Target, a MerR family transcriptional regulator from Fusobacterium: MKKLYKIGDISKLYNISNDILRYYEKIGLLIPDVRGENGYRYYSESQLWKLNNIRSLRNLGVSLNEIIDFLNTRSIKKTKEMIKFQLKKIDENLRELLKLKEELELKKENIRYFEHFSDYEIPRIKYYPKRYILLKNGKFKDENEINLELKKLKRKSEEDNDFIFTESEIGTVIKLEEWEKGNYSDYIGTFIITNEIKENFLDEGEYLTYFFSGDYINLSKHYKKLKEFIRENNYRVCGNIIELYHIEMHITENKEEYVTEIQIPLEKK

Starting binder, a 73-residue minibinder: GVTAELVDAWFAYVRFYRAARRLRRRGRGRSRLERLQERVRALLEELAEGGDASEITRRITRARMEVMELLSQ

This is the structural model for those sequences.
């Protein structure tokens, strides 16, 4: 005598509501083997197998009508086609999960690099090739608005960088004329650096690079120091100023943990 | 501690990784891409073992440029 299961047992075991199981009976998809004298529904082990198949197909996006048709008119050919479709959907899901895992690993490692970073407040001269950017022009009222625009920029990328916590080289551009006047908060846009060939780019050339930690309250002090360094070393600023945000509000609410990189395009006098 | 040169190498890797992922989706040059990925992974191991960060950065960047050439075809 085979073991029978009540609808409540199946509901708990498979995490499927009683209402869904009653609906499956109503449409002919899964019918209890036995009705007890009290009208209770009882299912056999073979119907648990059928339920597993129904769940697997539903999880892969197969319609209930397609499942009914498959279960009622099965053939070797139809079964092969359904298995091929299931494998394709599983492969798509695996690729998405692998992408998410890889992006989280990159983010974890990026945080680890800056947790241990030691070269704060050291001016360096470095050459950069042309760097394409995804740019949104304008000023935004707060960091939340900036982050929404950065997310929109990521979605336009062929590099498929739309996970909200993905590590990207993000920053702002400060107009040279305003920067020269000491107006360090008058940026003209926000951007993401990309490998993709785009209309907007950061110019090729030598840059002064400089990292600092903490709140932006000391930004003018950093820029005054850098202006002195540029003058003392006979350089001239030849373009707009770049701020890159390596650790910022998405990573921590503790402003003392922020890490910012300033890049200033230079040429010899 | 982590120096600016190590950060340079790290970002060279991140840029390579993103270019390589894009090329993989196109489905071309799979064998050549796999060899480039193995080379870059070995460079990261050298970096972790105290290798010359500036030289490793140049080699990773060269590998990325090879991926970009394949993407342009």
């Amino acid at each position: 005598m085979k073991k029978l299961y009540k609808i409540g047992d199946i509901s708990k075991l498979y995490n499927i509501s009683n209402d869904i199981l009653r609906y499956y009976e109503k449409i002919g998809l899964l019918i209890p083997d036995v009705r007890g004298e009290n009208g209770y529904r009882y299912y056999s082990e073979s119907q648990l197998w059928k339920l597993n198949n129904i769940r697997s197909l539903r999880n892969l996006g197969v319609s209930l009508n397609e499942i009914i048709d498959f279960l009622n008119t099965r053939s070797i050919k139809k079964t092969k086609e359904m298995i091929k479709f299931q494998l394709k959907k599983i492969d798509e899901n695996l690729r998405e999960l692998l992408k998410l895992k890889e992006e989280l690993e990159l983010k974890k490692e990026n945080i680890r690099y800056f947790e241990h970073f030691s070269d704060y407040e050291i001016p360096r001269i470095k050459y950069y090739p042309k760097r394409y950017i995804l740019l949104k022009n304008g000023k935004f009222k707060d960091e939340n608005e900036i982050n929404l625009e950065l997310k929109k920029l990521k979605r336009k990328s062929e590099e498929d960088n739309d996970f909200i916590f993905t590590e990207s080289e993000i920053g702002t551009v400060i107009k040279l004329e305003e920067w020269e006047k000491g107006n360090y908060s008058d940026y003209i846009g926000t951007f993401i650096i990309t490998n993709e060939i785009k209309e907007n780019f950061l110019d090729e050339g030598e840059y002064l690079t400089y990292f600092f930690s903490g709140d932006y309250i000391n930004l003018s002090k950093h820029y005054k120091k850098l202006k002195e360094f540029i003058r003392e070393n006979n350089y001239r600023v030849c373009g707009n100023i770049i701020e890159l945000y390596h650790i910022e509000m998405h990573i921590t609410e503790n402003k003392e943990e922020y890490v910012t990189e300033i890049q200033i395009p230079l040429e010899k006098k | 501690g982590v120096t600016a040169e190590l950060v340079d190498a790290w970002f060279a890797y991140v840029r390579f990784y993103r270019a390589a992922r894009r090329l993989r989706r196109r489905g071309r040059g799979r064998s050549r891409l796999e060899r480039l990925q193995e080379r870059v992974r070995a460079l990261l191991e050298e970096l972790a073992e105290g290798g010359d960060a500036s030289e490793i950065t140049r080699r990773i960047t060269r590998a990325r440029m090879e991926v970009m050439e394949l993407l342009s075809q």

The site combined a helical stretch of the target, including Leu106, Tyr113 and Phe114, with strands bearing Arg124 and Lys126 and several acidic loops. The binder's first helix lay across it, with hydrophobic residues toward its beginning and arginines toward its end, while the third helix reached target Asn195. All structures and binding outcomes here were computed, and none was measured.

## Variant 1: A4D, R15K, L47I

If tested, the variant combining A4D, R15K and L47I would be expected to fall far behind the parent sequence, at this point the starting binder. It could not be placed reliably on the target. Binder Ala4 had sat against target Phe117, Asp119 and Arg124, where a new carboxylate might be repelled by Asp119. Binder Arg15 had formed a salt bridge with target Glu169, while Leu47 only grazed target Tyr113. No single substitution could be blamed.

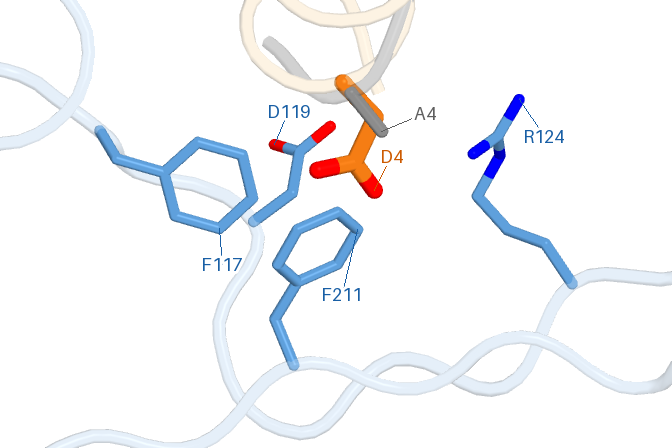
A4D laid onto the parent's pose near target Phe117, Asp119, Arg124 and Phe211, with the old side chain gray, the new one orange and target residues blue. Each close-up shows one of several predicted models, with close polar atoms joined by dashes; only those that persist from model to model count as bonds in the text.

## Variant 2: E5P, V14Q

Relative to the parent sequence, E5P with V14Q was predicted to bind worse. Binder Glu5 had paired with target Arg124 while lying near the like-charged Asp119; proline gave up both interactions and simply rested against Arg124. Binder Gln14 gained a hydrogen bond to target Asn110, where valine had made no steady contact. That bond may not have repaid the cost of taking a polar group out of water, but the two substitutions were not separated.

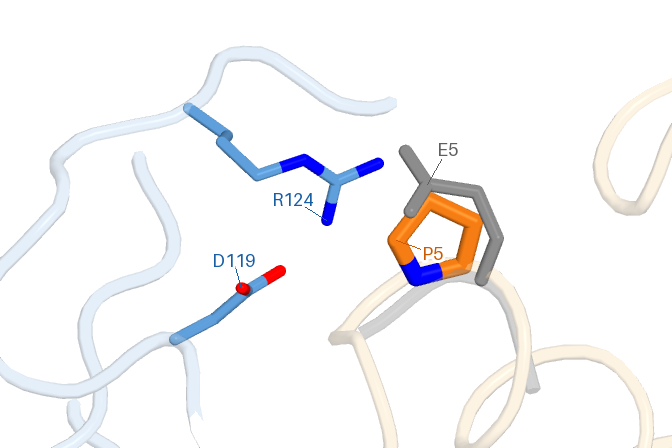
E5P beside target Asp119 and Arg124.

## Variant 3: T57D, R64W

One would expect the T57D, R64W variant to bind more tightly than the parent sequence. Both substitutions lay in the third helix. Binder Asp57 formed a salt bridge with target Lys126, which threonine could not do, while binder Asp8 lost its own bridge to that lysine. Binder Trp64, like the arginine before it, hydrogen-bonded to target Asn195, and it added a broad ring against Pro129. Either could have helped, and both were carried forward in the new parent sequence.

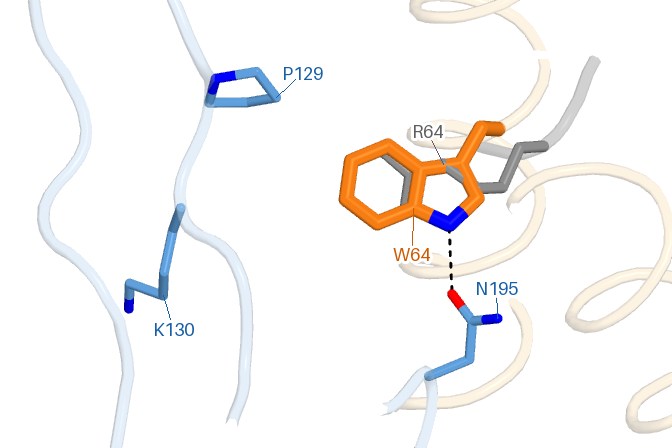
R64W with target Pro129, Lys130 and Asn195.

## Variant 4: D8E, A19L

Bearing D8E and A19L, the binder was predicted to hold the target far less strongly than the parent sequence did. The longer Glu8 lost aspartate's salt bridge to target Arg124, hydrogen-bonded to Tyr128 and approached the like-charged Glu261. Binder Leu19 touched target Asn195, as alanine had, but binder Trp64 lost its hydrogen bond to that residue. This variant alone could not show which substitution mattered.

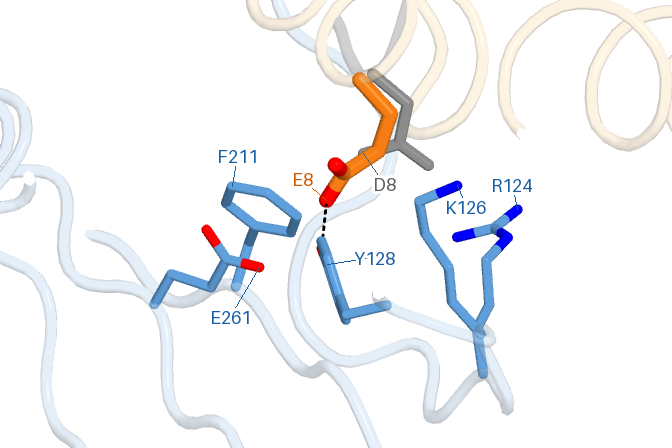
D8E among target Arg124, Lys126, Tyr128, Phe211 and Glu261.

## Variant 5: R21K

R21K would be expected to come out about level with the parent sequence and was not kept. Binder Arg21 had formed salt bridges with target Glu102 and Glu103 but also lay close to the positive Lys99. The shorter lysine only brushed these residues, so lost attraction and relieved repulsion may have roughly cancelled.

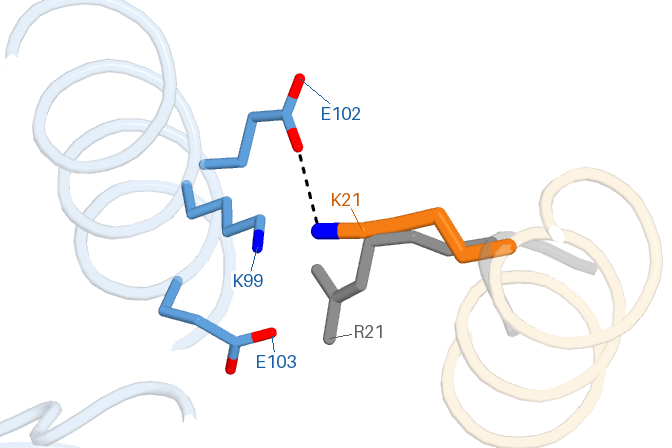
R21K near target Lys99, Glu102 and Glu103.

## Variant 6: G1S, A4L, V7L

Relative to the parent sequence, the combination of G1S, A4L and V7L was predicted to bind far worse. Binder Ser1, like glycine, hardly met the target. Leu4 and Leu7 kept their predecessors' contacts, including those with target Phe117, and both also reached Phe211. The contacts did not explain the decline, although larger side chains may have crowded an already close fit.

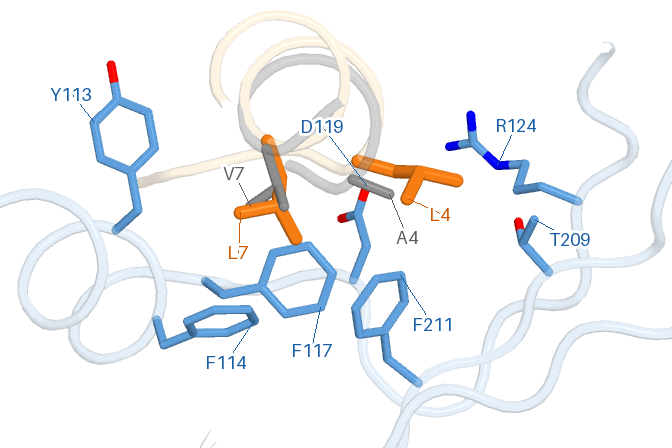
A4L and V7L with target Tyr113, Phe114, Phe117, Asp119, Arg124 and Phe211.

## Variant 7: A4L, R15M

One would expect the A4L, R15M variant to bind far more weakly than the parent sequence. No dependable model of the complex emerged. Neutral methionine could not replace binder Arg15's salt bridge to target Glu169, and leucine again added bulk at position 4. Every variant that enlarged Ala4 had fared badly, consistent with limited room there, though each carried other substitutions.

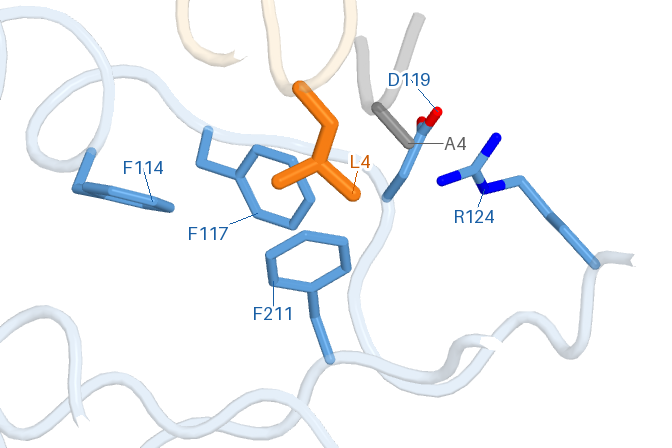
A4L laid onto the parent's pose near target Phe114, Phe117, Asp119, Arg124 and Phe211.

## Variant 8: A19L

Bearing A19L alone, the binder was predicted to grip far less strongly than the parent sequence. Leucine still touched target Asn195, but binder Trp64 again lost its hydrogen bond there, Arg22 left target Glu196, and Met65 left target Pro129. The extra bulk probably disturbed the fit of both helices against these loops. A19L was thus sufficient to account for the result of variant 4.

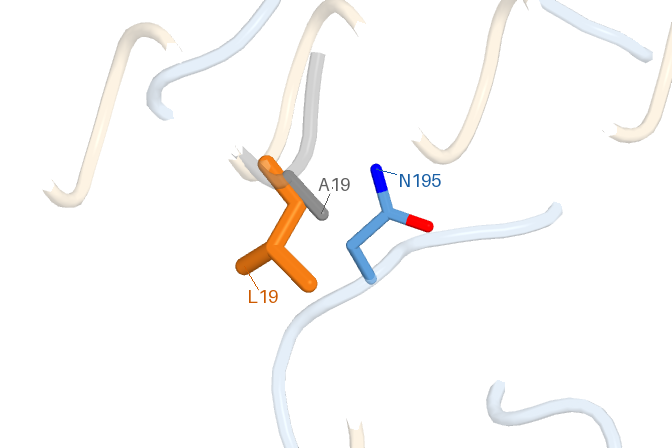
A19L beside target Asn195.

## Variant 9: Y17F

If tested, Y17F should fall far behind the parent sequence, according to the prediction. Binder Tyr17 had lain against target Glu102 and Leu106, hydrogen-bonding to the glutamate. Phenylalanine lacks only the hydroxyl, yet the binder no longer had a convincing placement. One possibility is that a large ring beside a carboxylate was poorly tolerated without that polar group.

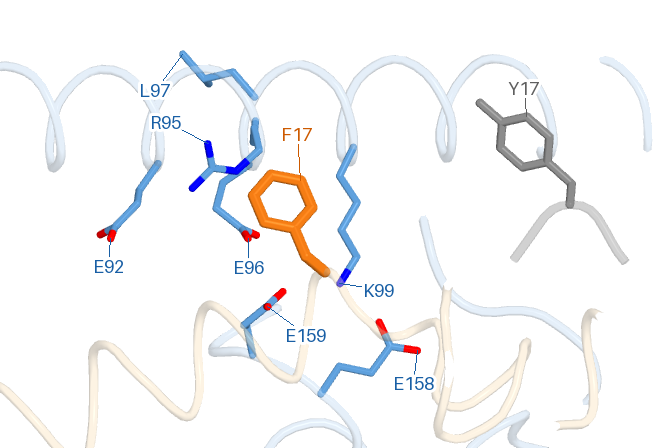
Y17F laid onto the parent's pose, with target Glu92, Arg95, Glu96, Lys99, Glu158 and Glu159.

## Variant 10: D8Y, Y17N

Relative to the parent sequence, D8Y with Y17N was computed to bind far worse. The binding arrangement was too uncertain for new contacts to be read. Tyrosine removed the charge that had paired binder Asp8 with target Arg124 and added bulk beside Lys126. Asparagine at binder position 17 was probably too short to reproduce tyrosine's contacts with target Glu102 and Leu106. Either change might have been responsible.

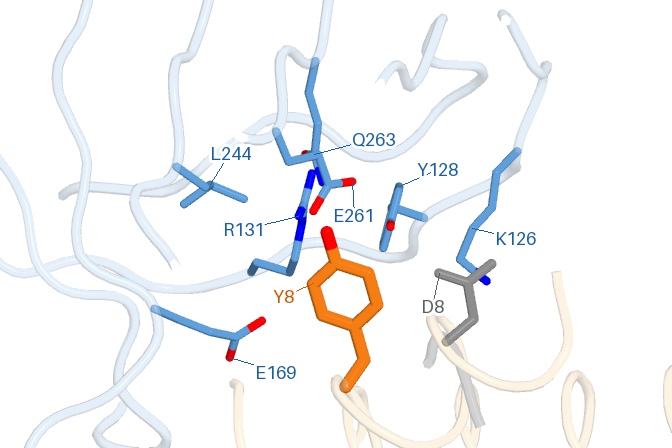
D8Y laid onto the parent's pose, with target Lys126, Tyr128, Arg131, Glu169 and Glu261.

## Variant 11: D8E

One would expect the D8E variant to bind about as tightly as the parent sequence, which was retained. Binder Glu8 stayed against target Lys126 but lost the salt bridge to Arg124, suggesting that this bridge was dispensable. The result also pointed to A19L as the main problem in variant 4.

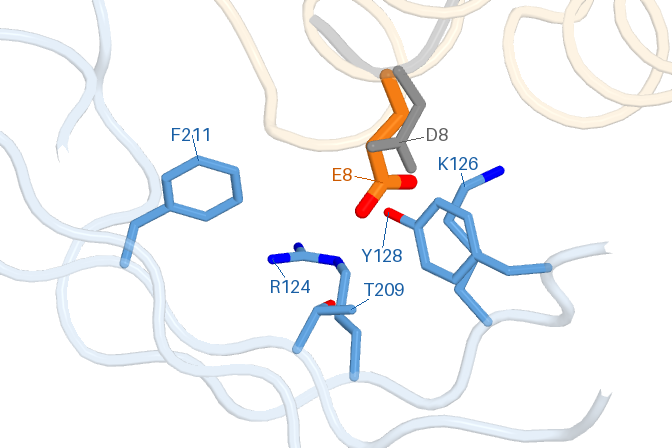
D8E with target Arg124, Lys126, Tyr128 and Phe211.

## Variant 12: R22L

Bearing R22L, the binder was predicted to hold the target more strongly than the parent sequence did. In the parent, Arg22 had rested against target Glu196 without forming a salt bridge. Leucine kept that contact and added Glu158 and Asn195, while binder Arg26, a helical turn away, paired with target Glu158. A compact hydrophobic side chain apparently fitted well against the carbon portions of these polar residues, leaving charge pairing to its neighbor. R22L joined the parent sequence.

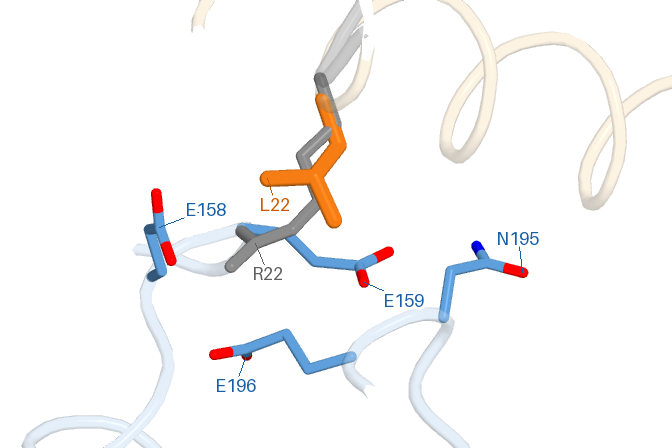
R22L among target Glu158, Glu159, Asn195 and Glu196.

## Variant 13: F11Y, R18L

The variant with F11Y and R18L would be expected to trail far behind the parent sequence. It yielded no trustworthy complex. Binder Phe11 had fitted against target Phe114, Glu169 and His246, where an added hydroxyl might lack room. Leucine at binder position 18 removed the charge that had paired with target Glu103. Their separate effects remained unknown.

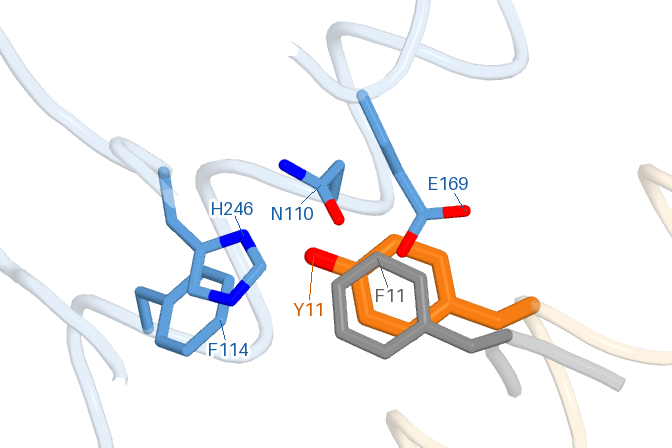
F11Y laid onto the parent's pose near target Asn110, Phe114, Glu169 and His246.

## Variant 14: T61N

Relative to the parent sequence, T61N was predicted to bind far worse. Binder Asn61 still touched target Pro129, but Trp64 lost its hydrogen bond to target Asn195 and Leu22 parted from target Glu196, much as had happened with A19L. Threonine's branched, partly nonpolar side chain may have seated the third helix against the proline better than an amide could.

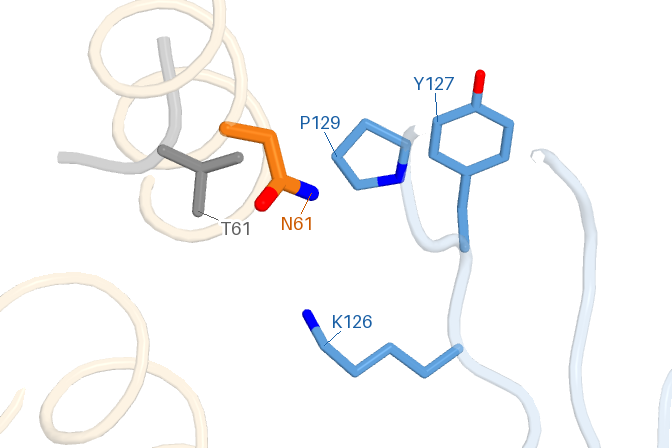
T61N near target Lys126, Tyr127 and Pro129.

## Variant 15: E5P, F11L, Y17V

One would expect the E5P, F11L, Y17V variant to bind more tightly than the parent sequence. Binder Pro5 again rested against target Arg124, without glutamate's salt bridge or its repulsion from Asp119. Leu11 kept only phenylalanine's contact with target Phe114, and Val17 made no steady contact. Elsewhere, binder Trp10 gained a hydrogen bond to target Asn110 and Arg18 a salt bridge to target Asp160, though Asp8 approached target Glu261.

Smaller side chains may have let the first helix settle differently, but no substitution could be credited alone. Tyr17's hydrogen bond was evidently not essential in this setting, and proline at position 5, also present in variant 2, was compatible with a predicted gain. All three entered the parent sequence.

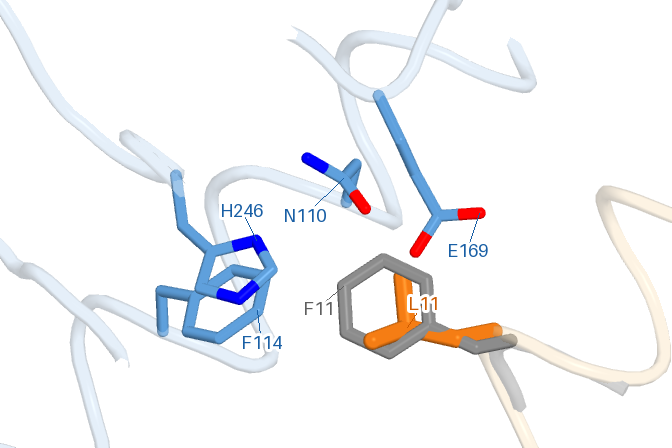
F11L with target Asn110, Phe114, Glu169 and His246.

## Variant 16: D8W, R21K, M68V

Bearing D8W, R21K and M68V, the binder was predicted to attach far less strongly than the parent sequence. Its position on the target could not be established. Tryptophan put a large ring where binder Asp8 had met target Lys126, and valine shortened Met68, which had reached target Tyr132 and Asn195. R21K had made little difference earlier, casting suspicion on the other two, although it now altered a different parent, whose Arg21 paired with target Glu103.

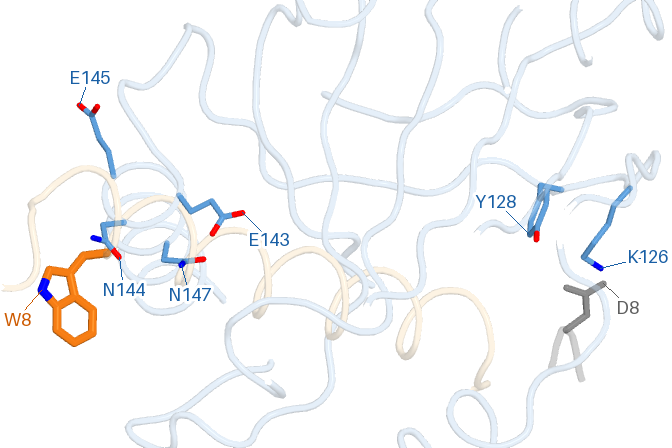
D8W laid onto the parent's pose, with target Lys126, Tyr128, Glu143, Asn144, Glu145 and Asn147.

## What the predictions favored

The best design was variant 15: GVTAPLVDAWLAYVRFVRAARLLRRRGRGRSRLERLQERVRALLEELAEGGDASEIDRRITRAWMEVMELLSQ

It carried E5P, F11L, Y17V, R22L, T57D and R64W, had a confidently modelled interface, and was predicted to bind far better than the starting binder.

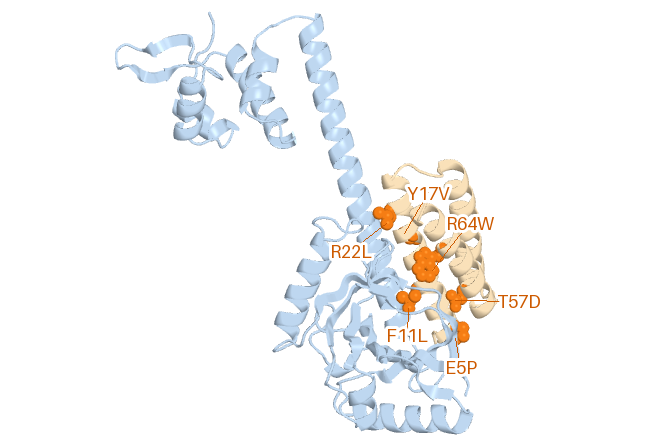
The final complex, with the target pale blue, the binder pale orange and side chains that differ from the start as orange spheres.

The predictions favored a close hydrophobic fit along the target's stretch from Leu106 to Phe117, supplied by binder Val2, Ala4, Val7, Trp10, Leu11 and Val14. Val2 also made backbone hydrogen bonds, and Trp10, never varied, bonded to target Asn110. Farther along, binder arginines 15, 18, 21, 25 and 26 faced an acidic surface, while position 22 did better with leucine. On the third helix, the favored arrangement paired Asp57 with target Lys126 and set Thr61 and Trp64 against target Pro129, with Trp64 bonded to Asn195 and Met68 alongside.

The clearest things to avoid were leucine in place of the small Ala19, asparagine at 61 and phenylalanine at 17, each sharply unfavorable by itself. With less certainty, because the substitutions came in groups, the predictions also argued against enlarging binder positions 4 and 7, putting an aromatic ring at 8, or replacing Arg15 or Arg18.